# Designing an antibody Fv against a pyridoxamine 5'-phosphate oxidase N-terminal domain-containing protein

The target is a pyridoxamine 5'-phosphate oxidase N-terminal domain-containing protein from Actinomycetota.

Target sequence: MPSIDSEDARQRFASARVATLGTTNPAGEVDLVPITFAVDDDRLVSAVDHKPKTTVRLQRLDNIRANPRVTVLAHRYDEEWDGLWWVRVRGDARVVSTGQHHRQAVDSLVAKYPQLVDTPPTGSVIIVEIDEWLAWTARRSEQAGG

Starting Fv, numbered sequentially along each chain: VH: QVQLQESGPGLVKPSETLSLTCTVSGFSLGDVLLHWVRQAPGKGLEWLGVIDIDGNSDYNTPFTSRLTISVDTSKNQFSLKLSSVTAADTAVYYCARGVELVIDHWGQGTLVTVSS VL: EIVLTQSPDFQSVTPKEKVTITCRASQSVYILLHWYQQKPDQSPKLLIKHSSQLESGIPSRFSGSGSGTDFTLTINSLEAEDAATYYCQQTNSYTLTFGQGTKLEIK

All structures and changes in binding described here come from computation, and none has been checked by experiment.

## Design 1: VL L32Y

Problem: What happens when tyrosine replaces this CDR-L1 leucine?

Solution: Predicted binding is essentially unchanged. The leucine has no stable contact with the target, and the larger tyrosine only grazes target P120. The starting design remains the reference, the best so far, on which each new design is built.

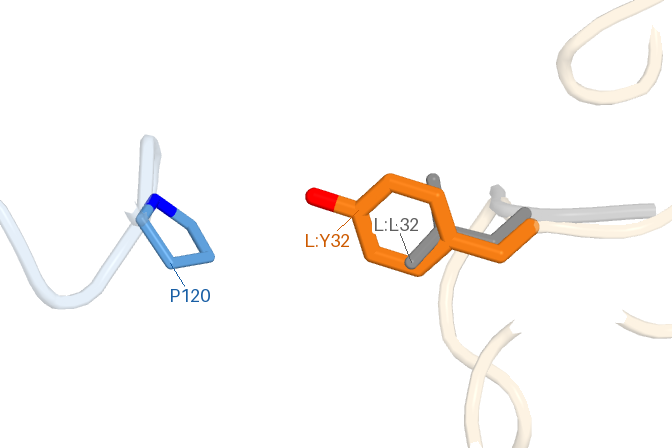
VL L32Y near target P120, with the old binder laid onto the new pose, the old side chain gray, the new one orange and the target blue. In every panel, a dashed line is a polar contact in that particular model; some don't hold up in repeat predictions, and the text doesn't count them.

## Design 2: VH L101R

Problem: How does a long, positively charged side chain fare in place of a CDR-H3 leucine?

Solution: The swap is favored by the calculation and enters the reference. Leucine makes no lasting contact, whereas arginine lies against T122 in a target loop, probably thanks to its longer reach. VL Y94 also gains a hydrogen bond to the backbone of target R103.

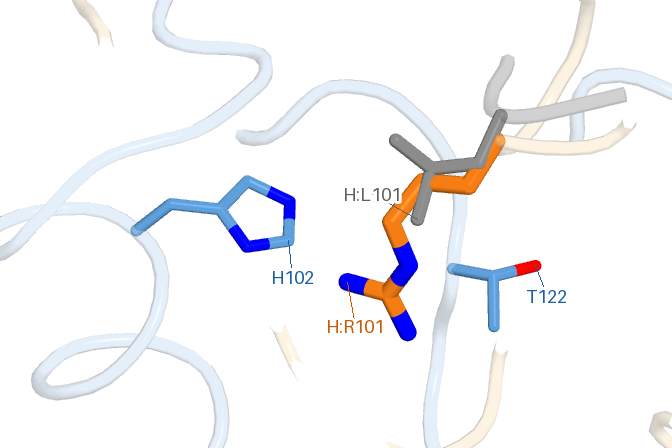
VH L101R with target H102 and T122.

## Design 3: VH D31N / VL Y94F

Problem: What follows from removing a charge in CDR-H1 and a hydroxyl in CDR-L3?

Solution: Predicted binding is reduced, and the reference stands. VH D31 forms a salt bridge with target R57, while the neutral asparagine rests against target H50 instead. VL F94 still contacts target H102 and R103 and adds V106, but it cannot make tyrosine's hydrogen bonds to H102 and the R103 backbone. Either polar loss could be responsible.

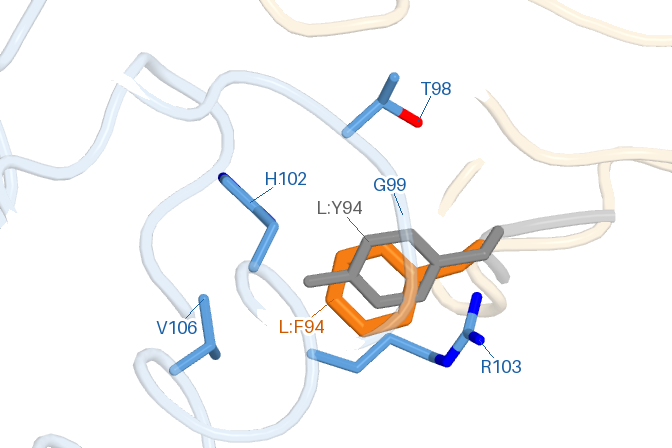
VL Y94F with target H102, R103 and V106.

## Design 4: VH D54Y / VH D58S

Problem: What if two CDR-H2 aspartates become neutral, one larger and one smaller?

Solution: The calculation strongly disfavors the pair, so neither is kept. VH Y54 trades a salt bridge with target R65 for a hydrogen bond and meets target V95. VH S58 preserves the hydrogen bond to target T98, but loses the one to the G99 backbone and the salt bridge with R103. The lost polar contacts may matter, though this design cannot separate the swaps.

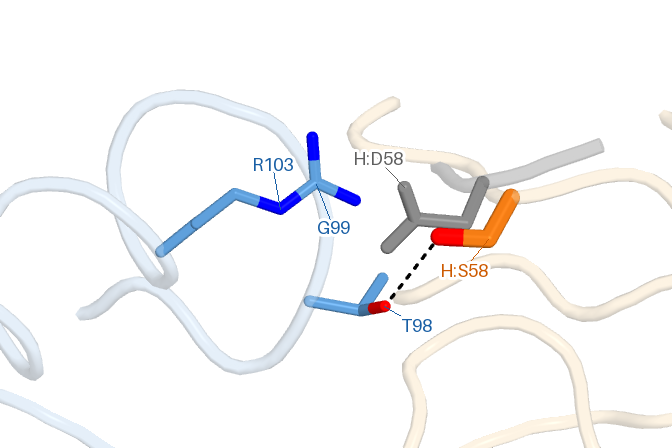
VH D58S with target T98, G99 and R103.

## Design 5: VH N56T / VH R101Y

Problem: How do a branched threonine in CDR-H2 and an aromatic ring in CDR-H3 perform together?

Solution: They are predicted to be very harmful and are dropped. In the reference, VH N56 sits against target T98 and VH R101 against target T122. The altered Fv cannot be placed reliably on the target, so there are no new contacts to explain the result.

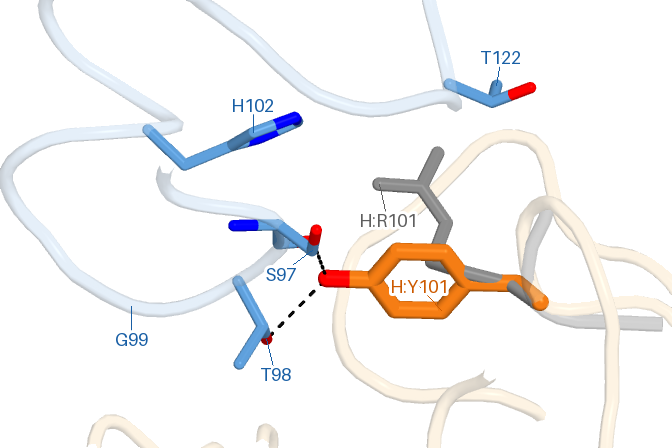
VH R101Y with target S97, T98, H102 and T122.

## Design 6: VH G30P / VL L32Y

Problem: What comes of pairing a rigid proline in CDR-H1 with tyrosine in CDR-L1?

Solution: Predicted binding is improved, and both swaps join the reference. VH G30 offers just a backbone hydrogen bond to target R65, while the proline ring settles against target L58 and the helical residues L61, D62 and R65. VL L32 only skims target T122, but tyrosine lies along T119 and T122 and hydrogen-bonds to the P120 backbone.

Nearby, VH D31 meets target L61 and VH I53 meets target R65, although VH E100 loses its hydrogen bond to target T122. Broader coverage of both helix and loop plausibly explains the gain. VL L32Y was neutral in design 1, but the background has since changed, so proline cannot take sole credit.

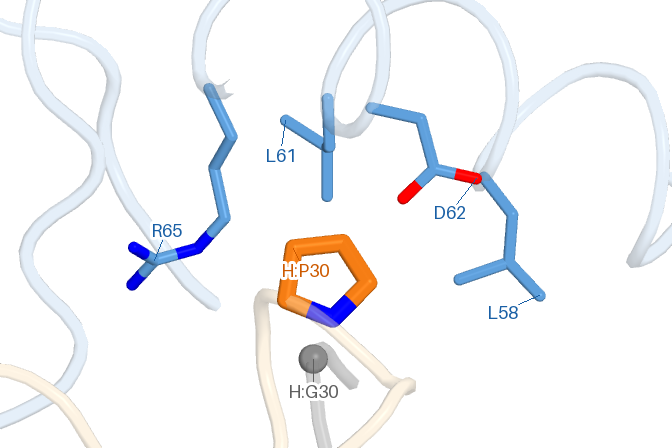
VH G30P with target L58, L61, D62 and R65.

## Design 7: VL T95P

Problem: What does proline do in CDR-L3?

Solution: Here predicted binding is greatly reduced, and threonine stays. Neither residue holds a contact with the target, yet the pose shifts. VH D52 gains contact with target T98 and VH N56 with target V95 and V96, while VH P30 loses its fit against target L61, D62 and R65. Proline restricts the backbone, so it may reshape the loop and alter how the whole Fv sits.

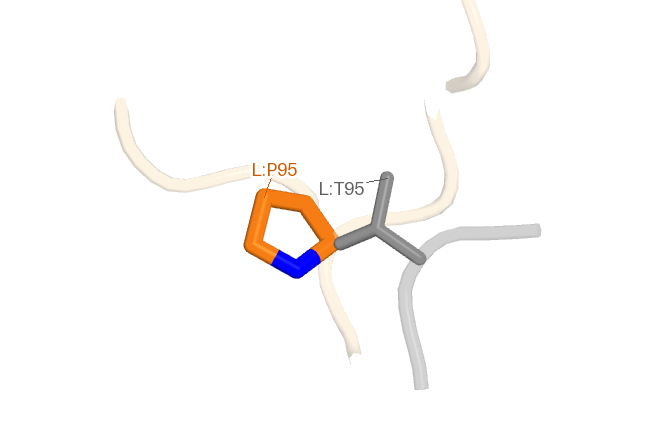
VL T95P, with no target residue near enough to draw.

## Design 8: VL N92L

Problem: How does a CDR-L3 asparagine compare with a nonpolar residue of similar size?

Solution: Leucine is predicted to be helpful and is carried into the reference. Asparagine merely brushes target P120, whereas leucine fits against it. The proline ring is largely hydrocarbon, which probably suits leucine better than a polar amide.

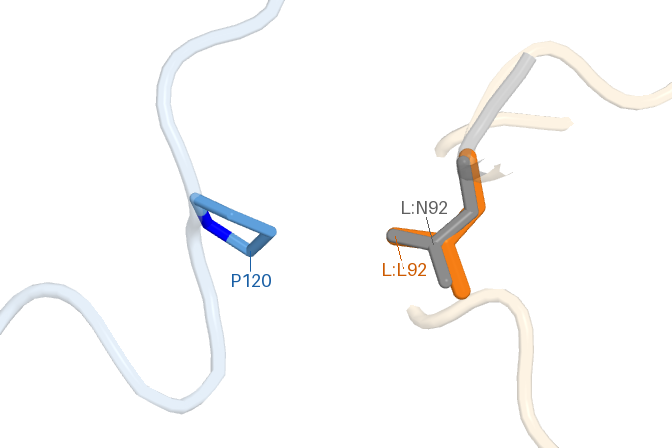
VL N92L with target P120.

## Design 9: VH R101G

Problem: What is the effect of removing this CDR-H3 side chain?

Solution: The swap is disfavored by the calculation, so arginine remains. Its contact with target T122 disappears, VL Y94 lets go of target H102, and VH D31 leaves target L61. VH E100 regains its hydrogen bond to target T122, and CDR-H2 adds contacts with target V96 and T98, but these apparently do not compensate.

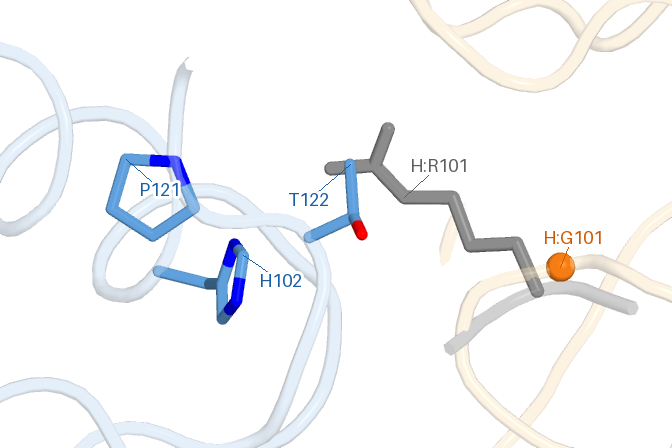
VH R101G with target H102, P121 and T122.

## Design 10: VH R101L / VL K49W

Problem: What if leucine returns to CDR-H3 while a framework lysine becomes tryptophan?

Solution: Predicted binding is sharply reduced, leaving the reference as it is. Unlike the lysine, VL W49 reaches target P52 and K53. However, VH L101 lacks arginine's contact with target T122, and VL Y94 gives up target H102 and its bond to the R103 backbone for a hydrogen bond to T98. This design alone cannot apportion the loss.

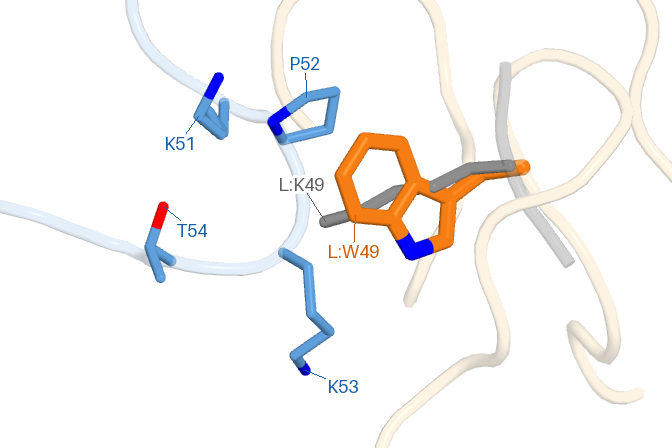
VL K49W with target K51, P52, K53 and T54.

## Design 11: VH N56R / VL Y30N

Problem: How does adding a positive charge to CDR-H2 combine with shrinking a CDR-L1 side chain?

Solution: The combination is predicted to be harmful and is set aside. VH R56 keeps contact with target T98, adds V96 and hydrogen-bonds to the V95 backbone, but it brings its charge close to target R94. VL N30 bonds to the backbone of target D118, replacing a ring that covered D118 and P120. Charge repulsion, lost ring contact or both may outweigh the new hydrogen bonds.

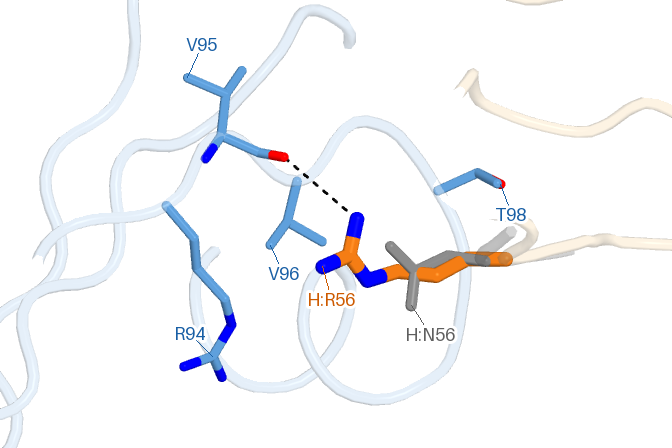
VH N56R with target R94, V95, V96 and T98.

## Design 12: VH R101L

Problem: What does the return to leucine in CDR-H3 do by itself?

Solution: It is strongly disfavored by the calculation, and the reference keeps arginine. As in design 10, this position loses target T122, and VL Y94 exchanges its hydrogen bonds to target H102 and R103 for one to T98. This swap thus suffices for a large predicted loss without the tryptophan. Because glycine also separates VL Y94 from target H102, arginine may help organize the interface beyond its own contact.

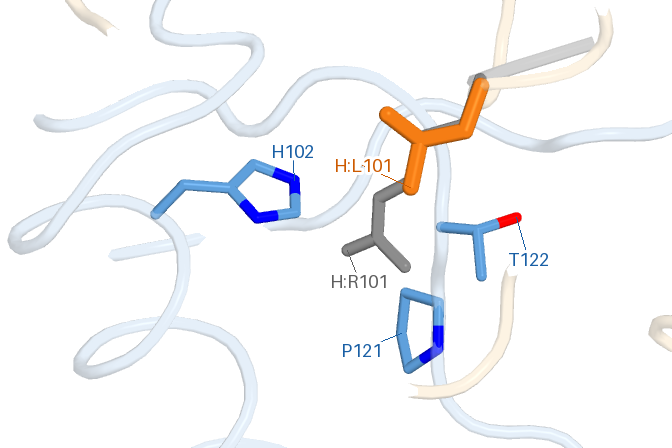
VH R101L with target H102, P121 and T122.

## Design 13: VH R101E / VL Y32F

Problem: What results from reversing the CDR-H3 charge and deleting a CDR-L1 hydroxyl?

Solution: Predicted binding is much reduced, and neither swap is retained. No dependable model of the complex emerges, so any explanation is tentative. In the reference, VH R101 touches target T122, and VL Y32 hydrogen-bonds to the backbone of target P120. Phenylalanine lacks the hydroxyl for that bond, but losing arginine could be enough on its own.

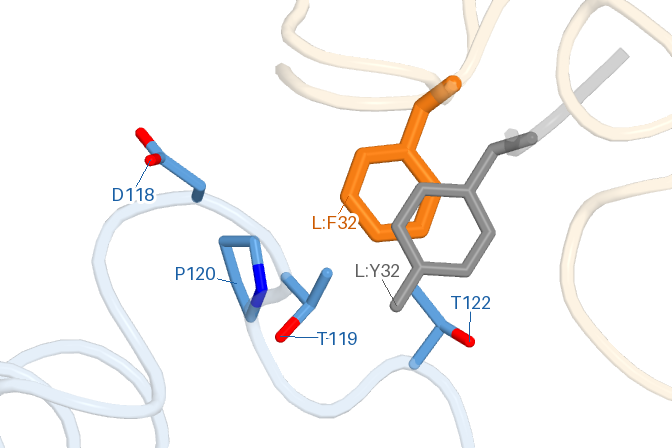
VL Y32F with target D118, T119, P120 and T122.

## Design 14: VH L33N

Problem: How does a polar amide fare in place of a CDR-H1 leucine?

Solution: The calculation disfavors it, so leucine stays. Leucine lies across target S97 and T98, whereas asparagine offers a hydrogen bond to S97. VH P30 and D31 also lose target L61, and VH D52 shifts its close fit from target S97 to T98. Even beside polar residues, a snug nonpolar side chain seems to be worth more here than a hydrogen bond.

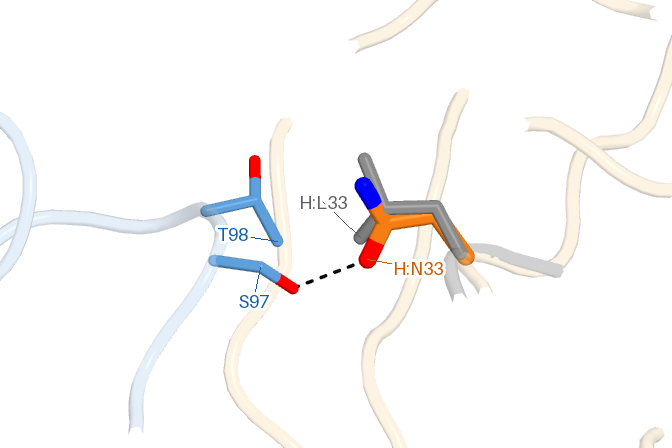
VH L33N with target S97 and T98.

## Design 15: VH D54S

Problem: What happens when this CDR-H2 aspartate alone becomes serine?

Solution: The swap is predicted to be harmless, but brings no clear gain and is not adopted. The salt bridge with target R65 goes, as does the backbone hydrogen bond from VH P30 to that residue, and serine only just reaches target V95. The bridge therefore looks dispensable, which suggests that design 4 suffers from VH D58S, the bulk of VH Y54, or both.

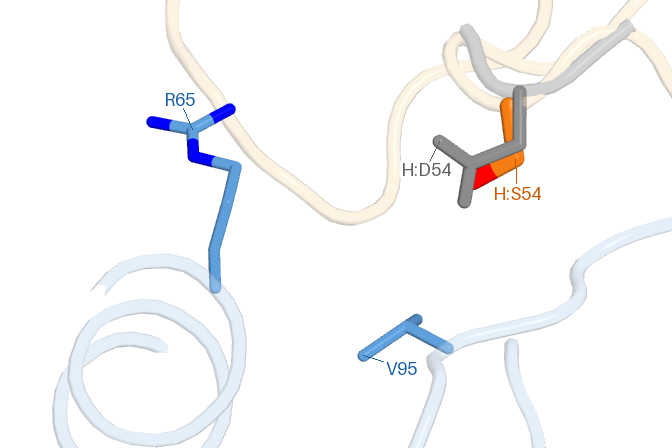
VH D54S with target R65 and V95.

## Design 16: VH S57L

Problem: What does a larger, nonpolar side chain do at this CDR-H2 position?

Solution: Predicted binding is about the same, and the reference holds. Serine and leucine both make only glancing contact with target T98 and G99, so the added bulk appears to find nothing to fill.

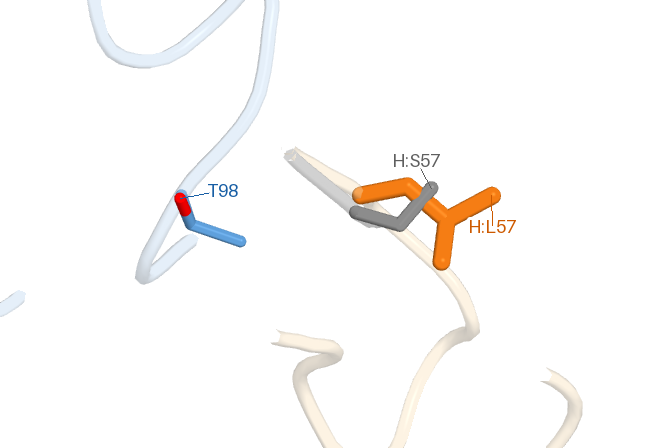
VH S57L with target T98.

## The final design and what the target wants

Design 8 is the best overall, carrying VH G30P / VH L101R / VL L32Y / VL N92L. Its predicted binding is greatly improved over the start, and its interface is modelled with confidence.

Final Fv: VH: QVQLQESGPGLVKPSETLSLTCTVSGFSLPDVLLHWVRQAPGKGLEWLGVIDIDGNSDYNTPFTSRLTISVDTSKNQFSLKLSSVTAADTAVYYCARGVERVIDHWGQGTLVTVSS VL: EIVLTQSPDFQSVTPKEKVTITCRASQSVYIYLHWYQQKPDQSPKLLIKHSSQLESGIPSRFSGSGSGTDFTLTINSLEAEDAATYYCQQTLSYTLTFGQGTKLEIK

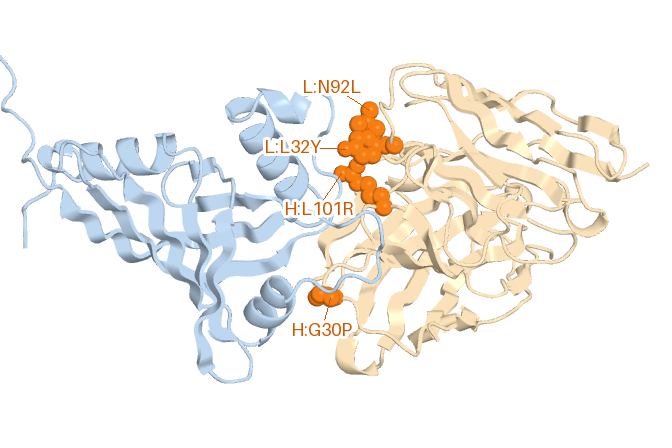
The whole final complex, with the target pale blue, the binder pale orange and the side chains that differ from the start as orange spheres.

Along the target loop from D118 to G123, the predictions favor broad side-chain contact: tyrosines at VL 30 and 32, leucine at VL 92 against target P120, and arginine at VH 101 beside VH E100, both against target T122. At the target helix bearing L61 and R65, they favor VH P30, though it is tested only together with VL Y32.

Around target S97 to R103, the favored design combines shape with polar contacts. VH L33 and V50 supply nonpolar surface, VH D52 and D58 supply hydrogen bonds, and VH D58 also pairs with target R103. VL Y94 hydrogen-bonds to target H102 and the R103 backbone. Of this group, only VH L33 is tested alone.

The calculations tolerate serine at VH 54 and leucine at VH 57. They argue against replacing VH R101, putting asparagine at VH 33 or placing proline at VL 95. Less certainly, since the evidence comes from paired swaps, they also discourage removing the tyrosine hydroxyls at VL 32 and 94, neutralizing VH D31 or D58, and setting a positive charge at VH 56 near target R94.